# Designing a nanobody against a Butyricimonas immunoglobulin domain

The target is an immunoglobulin domain-containing protein from Butyricimonas, and the sequence shown may be just one domain of it.

Target sequence: MKKRIVFIFALFLGLTGFGGEGRVMEQSHINFHERVSALGEVLRIVKGLPEKIMVDEGQDVRFSATVSSSDYSVKWFKNGDEIVNGDRFFLSRNGNTATLLIKKVVPEDAGEYSVQFINKEGPIVSKTSLFVVLPE

The site consists mostly of strands, which carry Lys52, Met54, Gly111, Glu112 and Ser129 through Val133. Around them lie Pro107 in a helix and the loop residues Glu51, Ala110 and Leu134.

The binder is a nanobody, numbered sequentially along its chain instead of by an antibody scheme.

Starting design: EVQLVESGGGLVQPGGSLRLSCAASGRTISTYNMGWFRQAPGQEREFVALIRSSGGSTDYSDSAKGRFTISRDNAKNTVYLQMNSLKPEDTGVYFCAALRGDSFTISYWGQGTQVTVSS

Backbone model:
């Protein structure tokens, strides 16, 4: 039960309550409580989506958000409608980070985007807006 | 076609205030979402404030919240940005933009007005 040595060096990574420090500590010592990390810890946004983004038509845009644990499912939304992997929209994840890549943006891609991370204790959401600039 | 002309920029000391105006012509802006964006030297143009055509709801960047107020007067076909408690970081060219009413697609830009916050 120890927020041990490693935890005190994890200062300002933007990880407040670092998913119960789901890794490693001073000595096998204080193992993270399996129940805490597996069953009920509320996810926290470590790095959210950018506030607002403006992109020229035809460029690619990438949204990434990072949460406090890798134990989550994730959904992405545009204007409230779920985005699925396909055509110009590519969803991926790497550990605690989920990414949405939009290739060759068109005017219809403009809108409000959100990512919803879900675990047993419920969802947490980060939002952004995408403005698309048309040629003169 | 909508033409947008900004005015009201200038040099102001930190803590001061400015009121920007964006006069539109060619079409009424009553059906457009209208926004203010800014660009500092060497930086990308960034969002400042938005006012929607429907219901007049507003949205602000984190840096603008609590200090700036966007408003519109459809009768005068004009959008305003009241800027209070100005900081050196607010320095840049401020652009008015008209967005298609059903999206965040920016269809028209103004020429910009310079705001300089310096002691």
């Amino acid at each position: 039960m120890k927020k041990r040595i490693v935890f005190i060096f994890a200062l300002f990574l933007g990880l407040t309550g670092f998913g119960g420090e789901g890794r490693v500590m001073e000595q096998s010592h204080i193992n993270f409580h399996e129940r805490v990390s597996a069953l009920g810890e509320v996810l926290r946004i470590v790095k959210g989506l950018p506030e607002k983004i403006m992109v020229d038509e035809g460029q690619d845009v990438r949204f990434s958000a990072t949460v406090s644990s890798s134990d989550y499912s994730v959904k992405w939304f545009k204007n409230g409608d779920e985005i699925v992997n396909g055509d110009r929209f590519f969803l991926s994840r790497n550990g605690n980070t989920a990414t949405l890549l939009i290739k060759k943006v068109v005017p219809e891609d403009a809108g409000e985007y959100s990512v919803q991370f879900i675990n047993k204790e419920g969802p947490i959401v980060s939002k952004t807006s995408l403005f698309v600039v048309l040629p003169e | 076609e909508v033409q947008l002309v900004e005015s009201g920029g200038g040099l102001v000391q930190p803590g001061g205030s400015l009121r920007l105006s964006c006069a539109a012509s060619g079409r009424t802006i009553s059906t457009y979402n209208m926004g203010w964006f800014r660009q500092a030297p060497g930086q990308e143009r960034e969002f400042v404030a938005l006012i929607r055509s429907s219901g007049g709801s507003t949205d602000y960047s984190d840096s603008a919240k609590g200090r700036f107020t966007i408003s519109r007067d459809n009768a005068k076909n004009t959008v305003y940005l009241q800027m209070n408690s100005l900081k050196p970081e607010d320095t840049g060219v401020y652009f008015c933009a008209a967005l298609r009413g059903d999206s965040f697609t920016i269809s028209y830009w103004g020429q910009g007005t310079q705001v300089t916050v310096s002691s």

Every structure and binding effect described here is computed, and none has been measured. Each trial mutates the best design so far, called the reference, and is compared with it.

## Trial 1: D102G

D102G, in the binder's CDR3, is computed to be favorable and becomes the reference. Neither aspartate nor glycine holds a steady target contact, although binder Ile106 gains packing against target Met54. Glycine may let the loop settle more comfortably, but any benefit appears indirect.

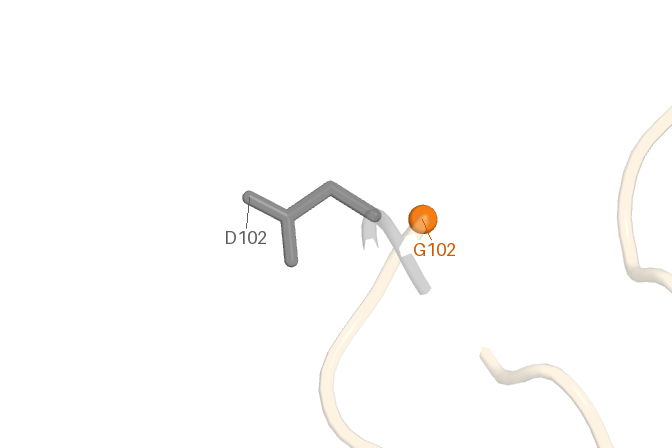
D102G is shown with no target residue near enough to draw; close-ups color the old side chain gray, the new one orange and target residues blue. Only one of the repeated predictions is pictured each time, with dashes for its possible hydrogen bonds; the text counts only contacts that most of the models share.

## Trial 2: T105S

The CDR3 mutation T105S is predicted to be harmful and is dropped. Threonine hydrogen-bonds to the backbone of target Pro107 and packs against Pro107 and Leu134. Serine keeps the bond but loses the proline packing, suggesting that threonine's methyl group matters. A new salt bridge between binder Arg100 and target Glu108 does not make up the difference.

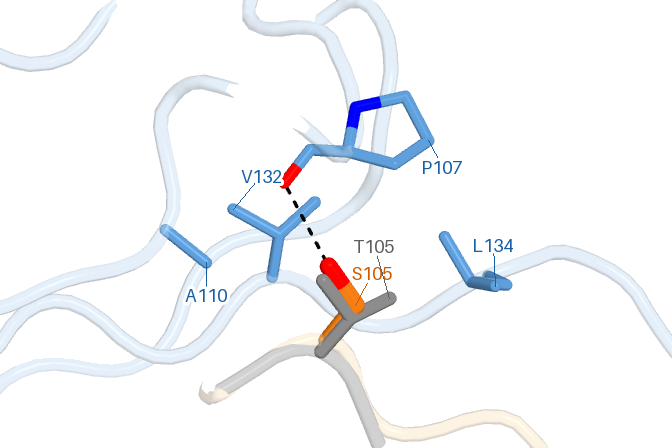
T105S is shown with target Pro107, Ala110, Val132 and Leu134.

## Trial 3: I106P

I106P is computed to be strongly unfavorable, so isoleucine stays. This CDR3 residue rests against target Met54, Phe131 and Val133, while its backbone hydrogen-bonds to those of Val132 and Leu134. The variant has no reliable modelled pose. Proline lacks an amide hydrogen and restricts the backbone, which probably disrupts this strand-like pairing.

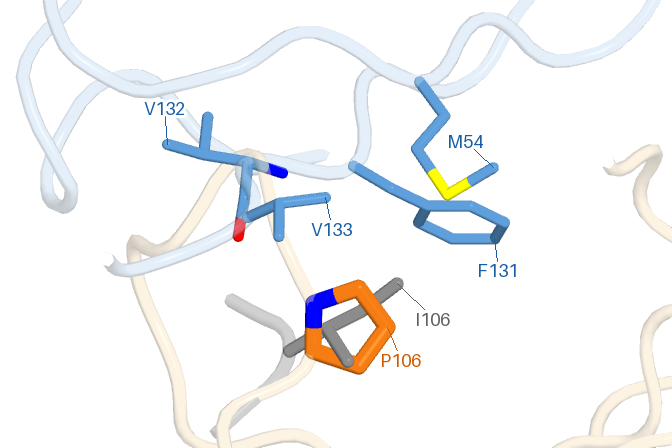
I106P, overlaid on the reference pose, is shown with target Met54, Phe131, Val132 and Val133.

## Trial 4: Y108E

Y108E, at the end of CDR3, is predicted to be harmless but brings no gain, and the reference stands. Neither side chain touches the target consistently, which may explain why such different chemistry is tolerated.

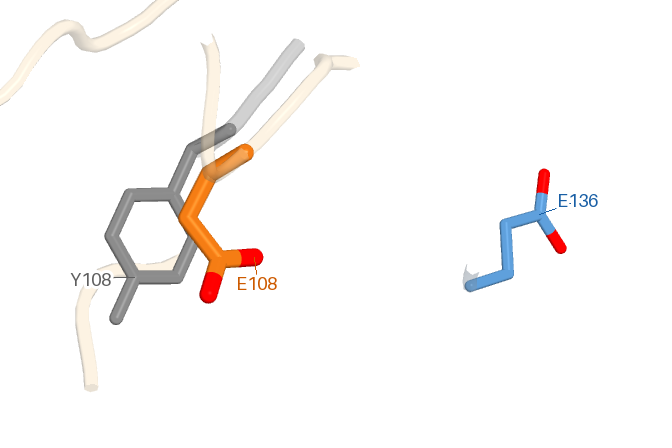
Y108E is shown with target Glu136.

## Trial 5: T105V

T105V is predicted to be helpful and is carried forward. Valine has nearly threonine's shape, with a methyl replacing the hydroxyl. It gives up the hydrogen bond to target Pro107 while still packing against Pro107 and Leu134. Between these nonpolar neighbors, a hydrophobic surface seems to be worth more than that bond.

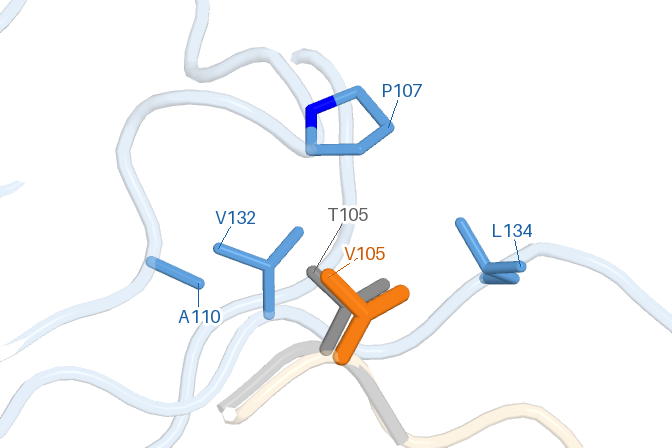
T105V is shown with target Pro107, Ala110, Val132 and Leu134.

## Trial 6: V105L

V105L is computed to be unfavorable, and valine remains. Leucine keeps the contacts with target Pro107 and Leu134 and also reaches Val132, so added contact need not mean a better fit. Valine branches at the beta carbon, next to the backbone, and may suit an extended chain better than leucine, which branches farther out.

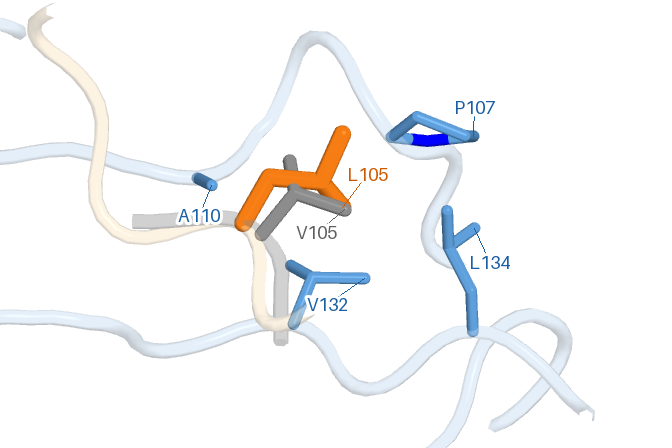
V105L is shown with target Pro107, Ala110, Val132 and Leu134.

## Trial 7: F104G

In CDR3, F104G is predicted to be very harmful and is discarded. Phenylalanine lies against target Gly111, Glu112, Ser129, Leu130 and Phe131. Glycine preserves the backbone hydrogen bond to Val132 but loses all that packing, implying that backbone pairing cannot stand in for the ring.

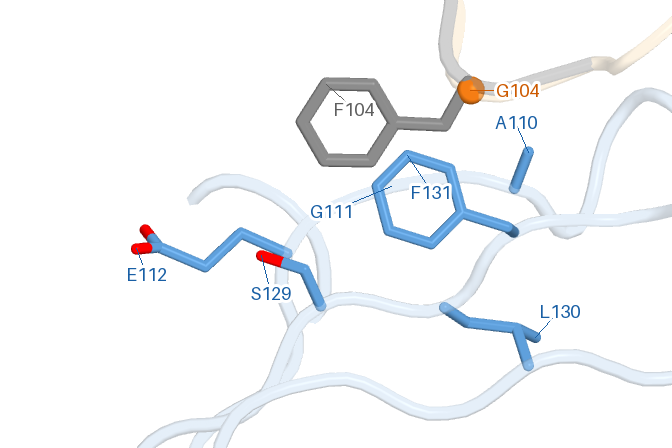
F104G is shown with target Gly111, Glu112, Ser129, Leu130 and Phe131.

## Trial 8: F104I

F104I is computed to be strongly unfavorable, leaving the reference unchanged. Isoleucine retains the backbone bond to target Val132 and most of the packing partners, exchanging Glu112 for Ala110. Such similar contacts hardly explain the large drop. A flat ring may fit over target Gly111, which has no side chain, in a way a branched group cannot.

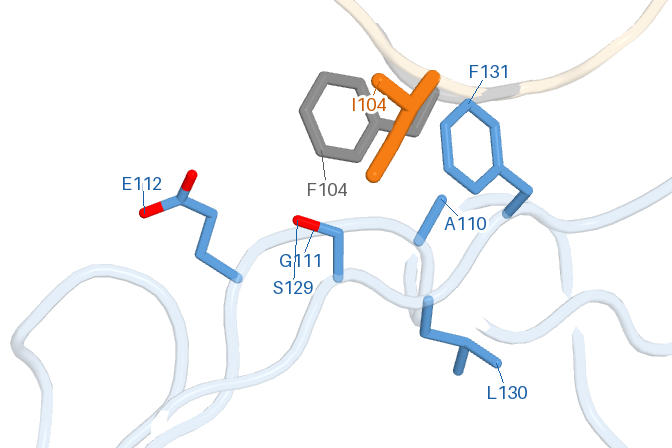
F104I is shown with target Ala110, Gly111, Glu112, Ser129 and Phe131.

## Trial 9: V105I

V105I is predicted to be neutral, so the reference keeps valine. Both residues pack against target Pro107 and Leu134. Isoleucine is as large as leucine but beta-branched like valine, which supports the idea that branching matters more than size here.

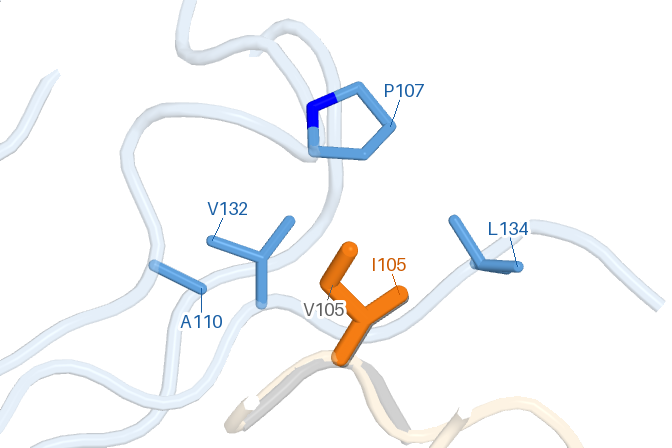
V105I is shown with target Pro107, Ala110, Val132 and Leu134.

## Trial 10: F104E

F104E is computed to be unfavorable and is not kept. Glutamate still packs against target Gly111 and Phe131 and retains the backbone bond to Val132, but loses Glu112, Ser129 and Leu130. It adds a hydrogen bond to the backbone of Gly111, which may be why it costs less than glycine or isoleucine.

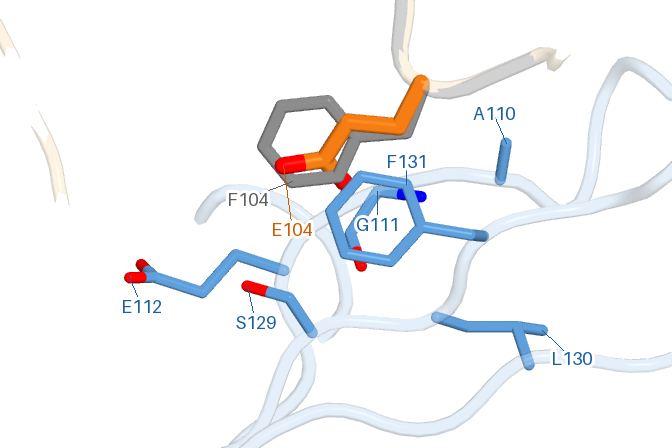
F104E is shown with target Gly111, Glu112, Ser129, Leu130 and Phe131.

## Trial 11: S107D

S107D, in CDR3, is predicted to be harmful and is set aside. Serine and aspartate both only graze target Leu134, so the contacts offer little explanation. A negative charge may be poorly placed beside that hydrophobic side chain.

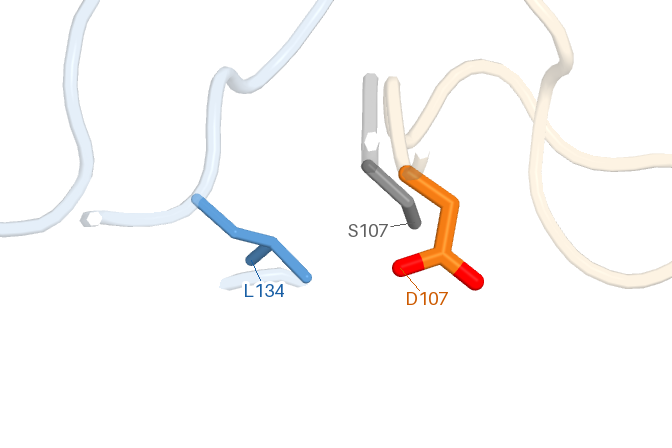
S107D is shown with target Leu134.

## Trial 12: F104R and V105Y

Together, F104R and V105Y are computed to be highly unfavorable, and neither is kept. No dependable pose emerges. A flexible, charged arginine replaces the ring over target Gly111 and Phe131, while a bulky tyrosine replaces the valine against Pro107 and Leu134. Either could spoil the fit, and their effects cannot be separated.

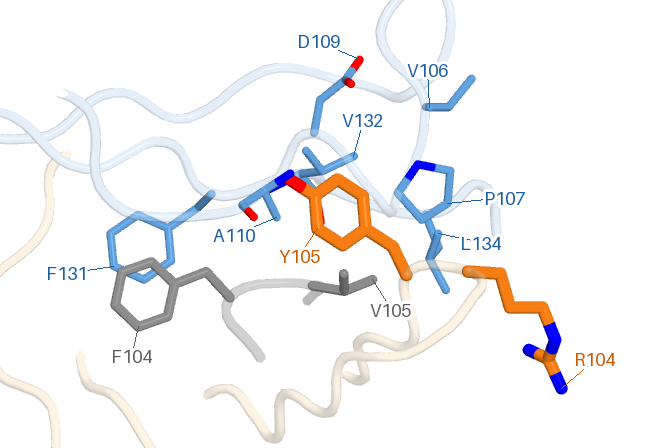
F104R and V105Y, overlaid on the reference pose, are shown with target Pro107, Ala110, Phe131, Val132 and Leu134.

## Trial 13: N33D and S107V

The pair N33D and S107V is predicted to be helpful, and both enter the reference. Binder position 33, in CDR1, has no steady target contact before or after. Valine, like serine, only brushes target Leu134, and binder Phe104 loses its packing on target Leu130. These contacts do not explain the gain. Valine might favor an extended CDR3, but neither mutation can be credited alone.

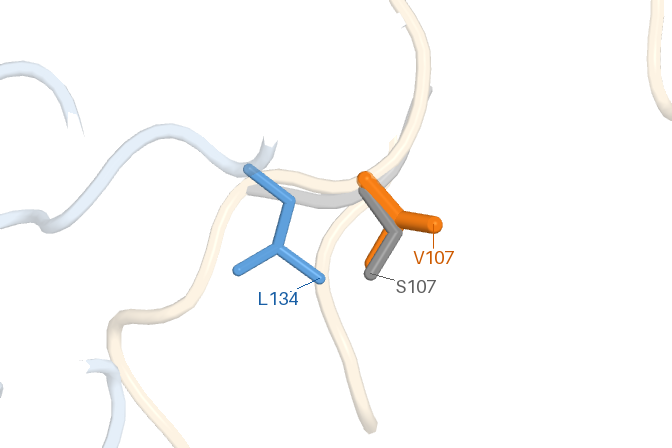
S107V is shown with target Leu134.

## Trial 14: F104G and I106S

Combining F104G with I106S is predicted to be severely harmful, and the reference holds. The binder cannot be placed with confidence. It lacks both the ring over target Gly111 and the isoleucine against Phe131 and Val133. F104G was already very costly in an earlier reference, so serine's share is unknown.

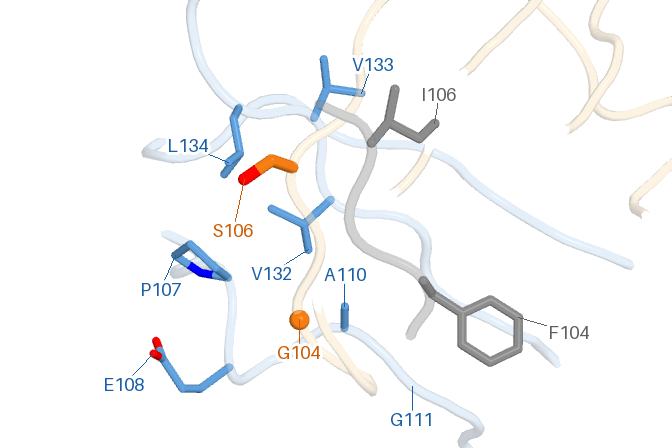
F104G and I106S, overlaid on the reference pose, are shown with target Ala110, Gly111, Val132, Val133 and Leu134.

## Trial 15: I106M and V107L

I106M with V107L is computed to be unfavorable, and both are dropped. Methionine keeps isoleucine's backbone bonds and its packing on target Phe131 and Val133, and adds Met54. Leucine packs against target Leu134, which valine only grazed. Both mutations remove beta branching, which could make the extended backbone less stable despite the added contact, though neither is tested alone.

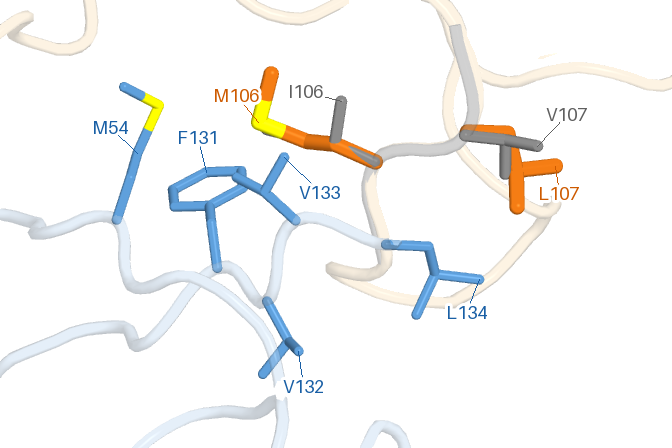
I106M and V107L are shown with target Met54, Phe131, Val132, Val133 and Leu134.

## Trial 16: D59F and F104S

D59F and F104S together are predicted to be very harmful and are not adopted. In CDR2, Asp59 forms a salt bridge with target Lys52, whereas phenylalanine finds no steady partner. Serine at binder position 104 keeps only the Phe131 packing and the Val132 backbone bond. The pose shifts, and binder Asp62 stops packing against target Glu51. Losing the ring could account for much of the drop, so the salt bridge's value remains uncertain.

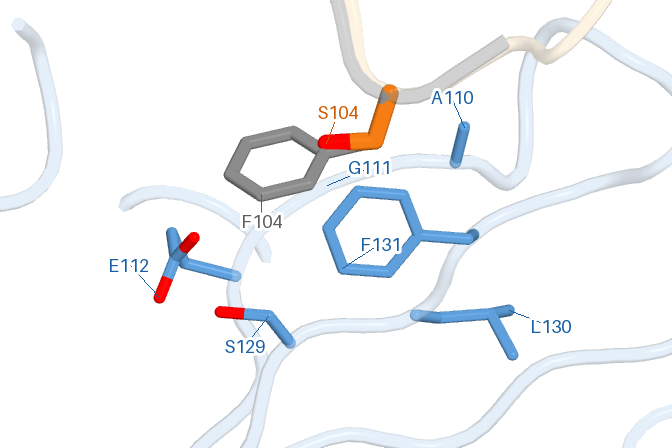
F104S is shown with target Gly111, Glu112, Ser129 and Phe131.

## The final design

The best design, from trial 13, carries N33D, D102G, T105V and S107V. It is predicted to bind far better than the starting design, with a confidently modelled interface.

Final sequence: EVQLVESGGGLVQPGGSLRLSCAASGRTISTYDMGWFRQAPGQEREFVALIRSSGGSTDYSDSAKGRFTISRDNAKNTVYLQMNSLKPEDTGVYFCAALRGGSFVIVYWGQGTQVTVSS

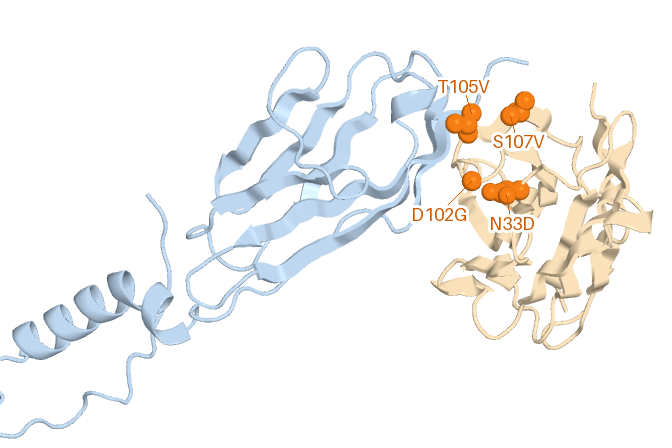
The final complex is shown with the target pale blue, the binder pale orange and side chains that differ from the start as orange spheres.

## What this target wants from a binder

The predictions favor an extended CDR3 whose backbone pairs with target Val132 and Leu134 through binder positions 104 and 106. Position 104 does best with phenylalanine, lying over target Gly111, Glu112, Ser129 and Phe131. Position 105 prefers a nonpolar, beta-branched valine or isoleucine against target Pro107 and Leu134. At 106, isoleucine against target Phe131 and Val133 remains the best option tried. Glycine is favored at binder position 102, as are Asp33 and Val107 as a pair.

Around this core, the binder's framework residues Phe37, Arg45, Phe47 and Trp109, together with CDR3 Leu99, cover target Lys52, Met54, Phe131 and Val133. Binder Asp59 pairs with target Lys52, and binder Asp62 contacts target Glu51 despite their like charges. None of these binder residues is tested individually.

On the binder, the predictions argue against removing the ring at 104, and against serine or leucine at 105, proline at 106 and aspartate at 107. Overall, they favor side chains whose shape fits the site over those that simply touch more of it.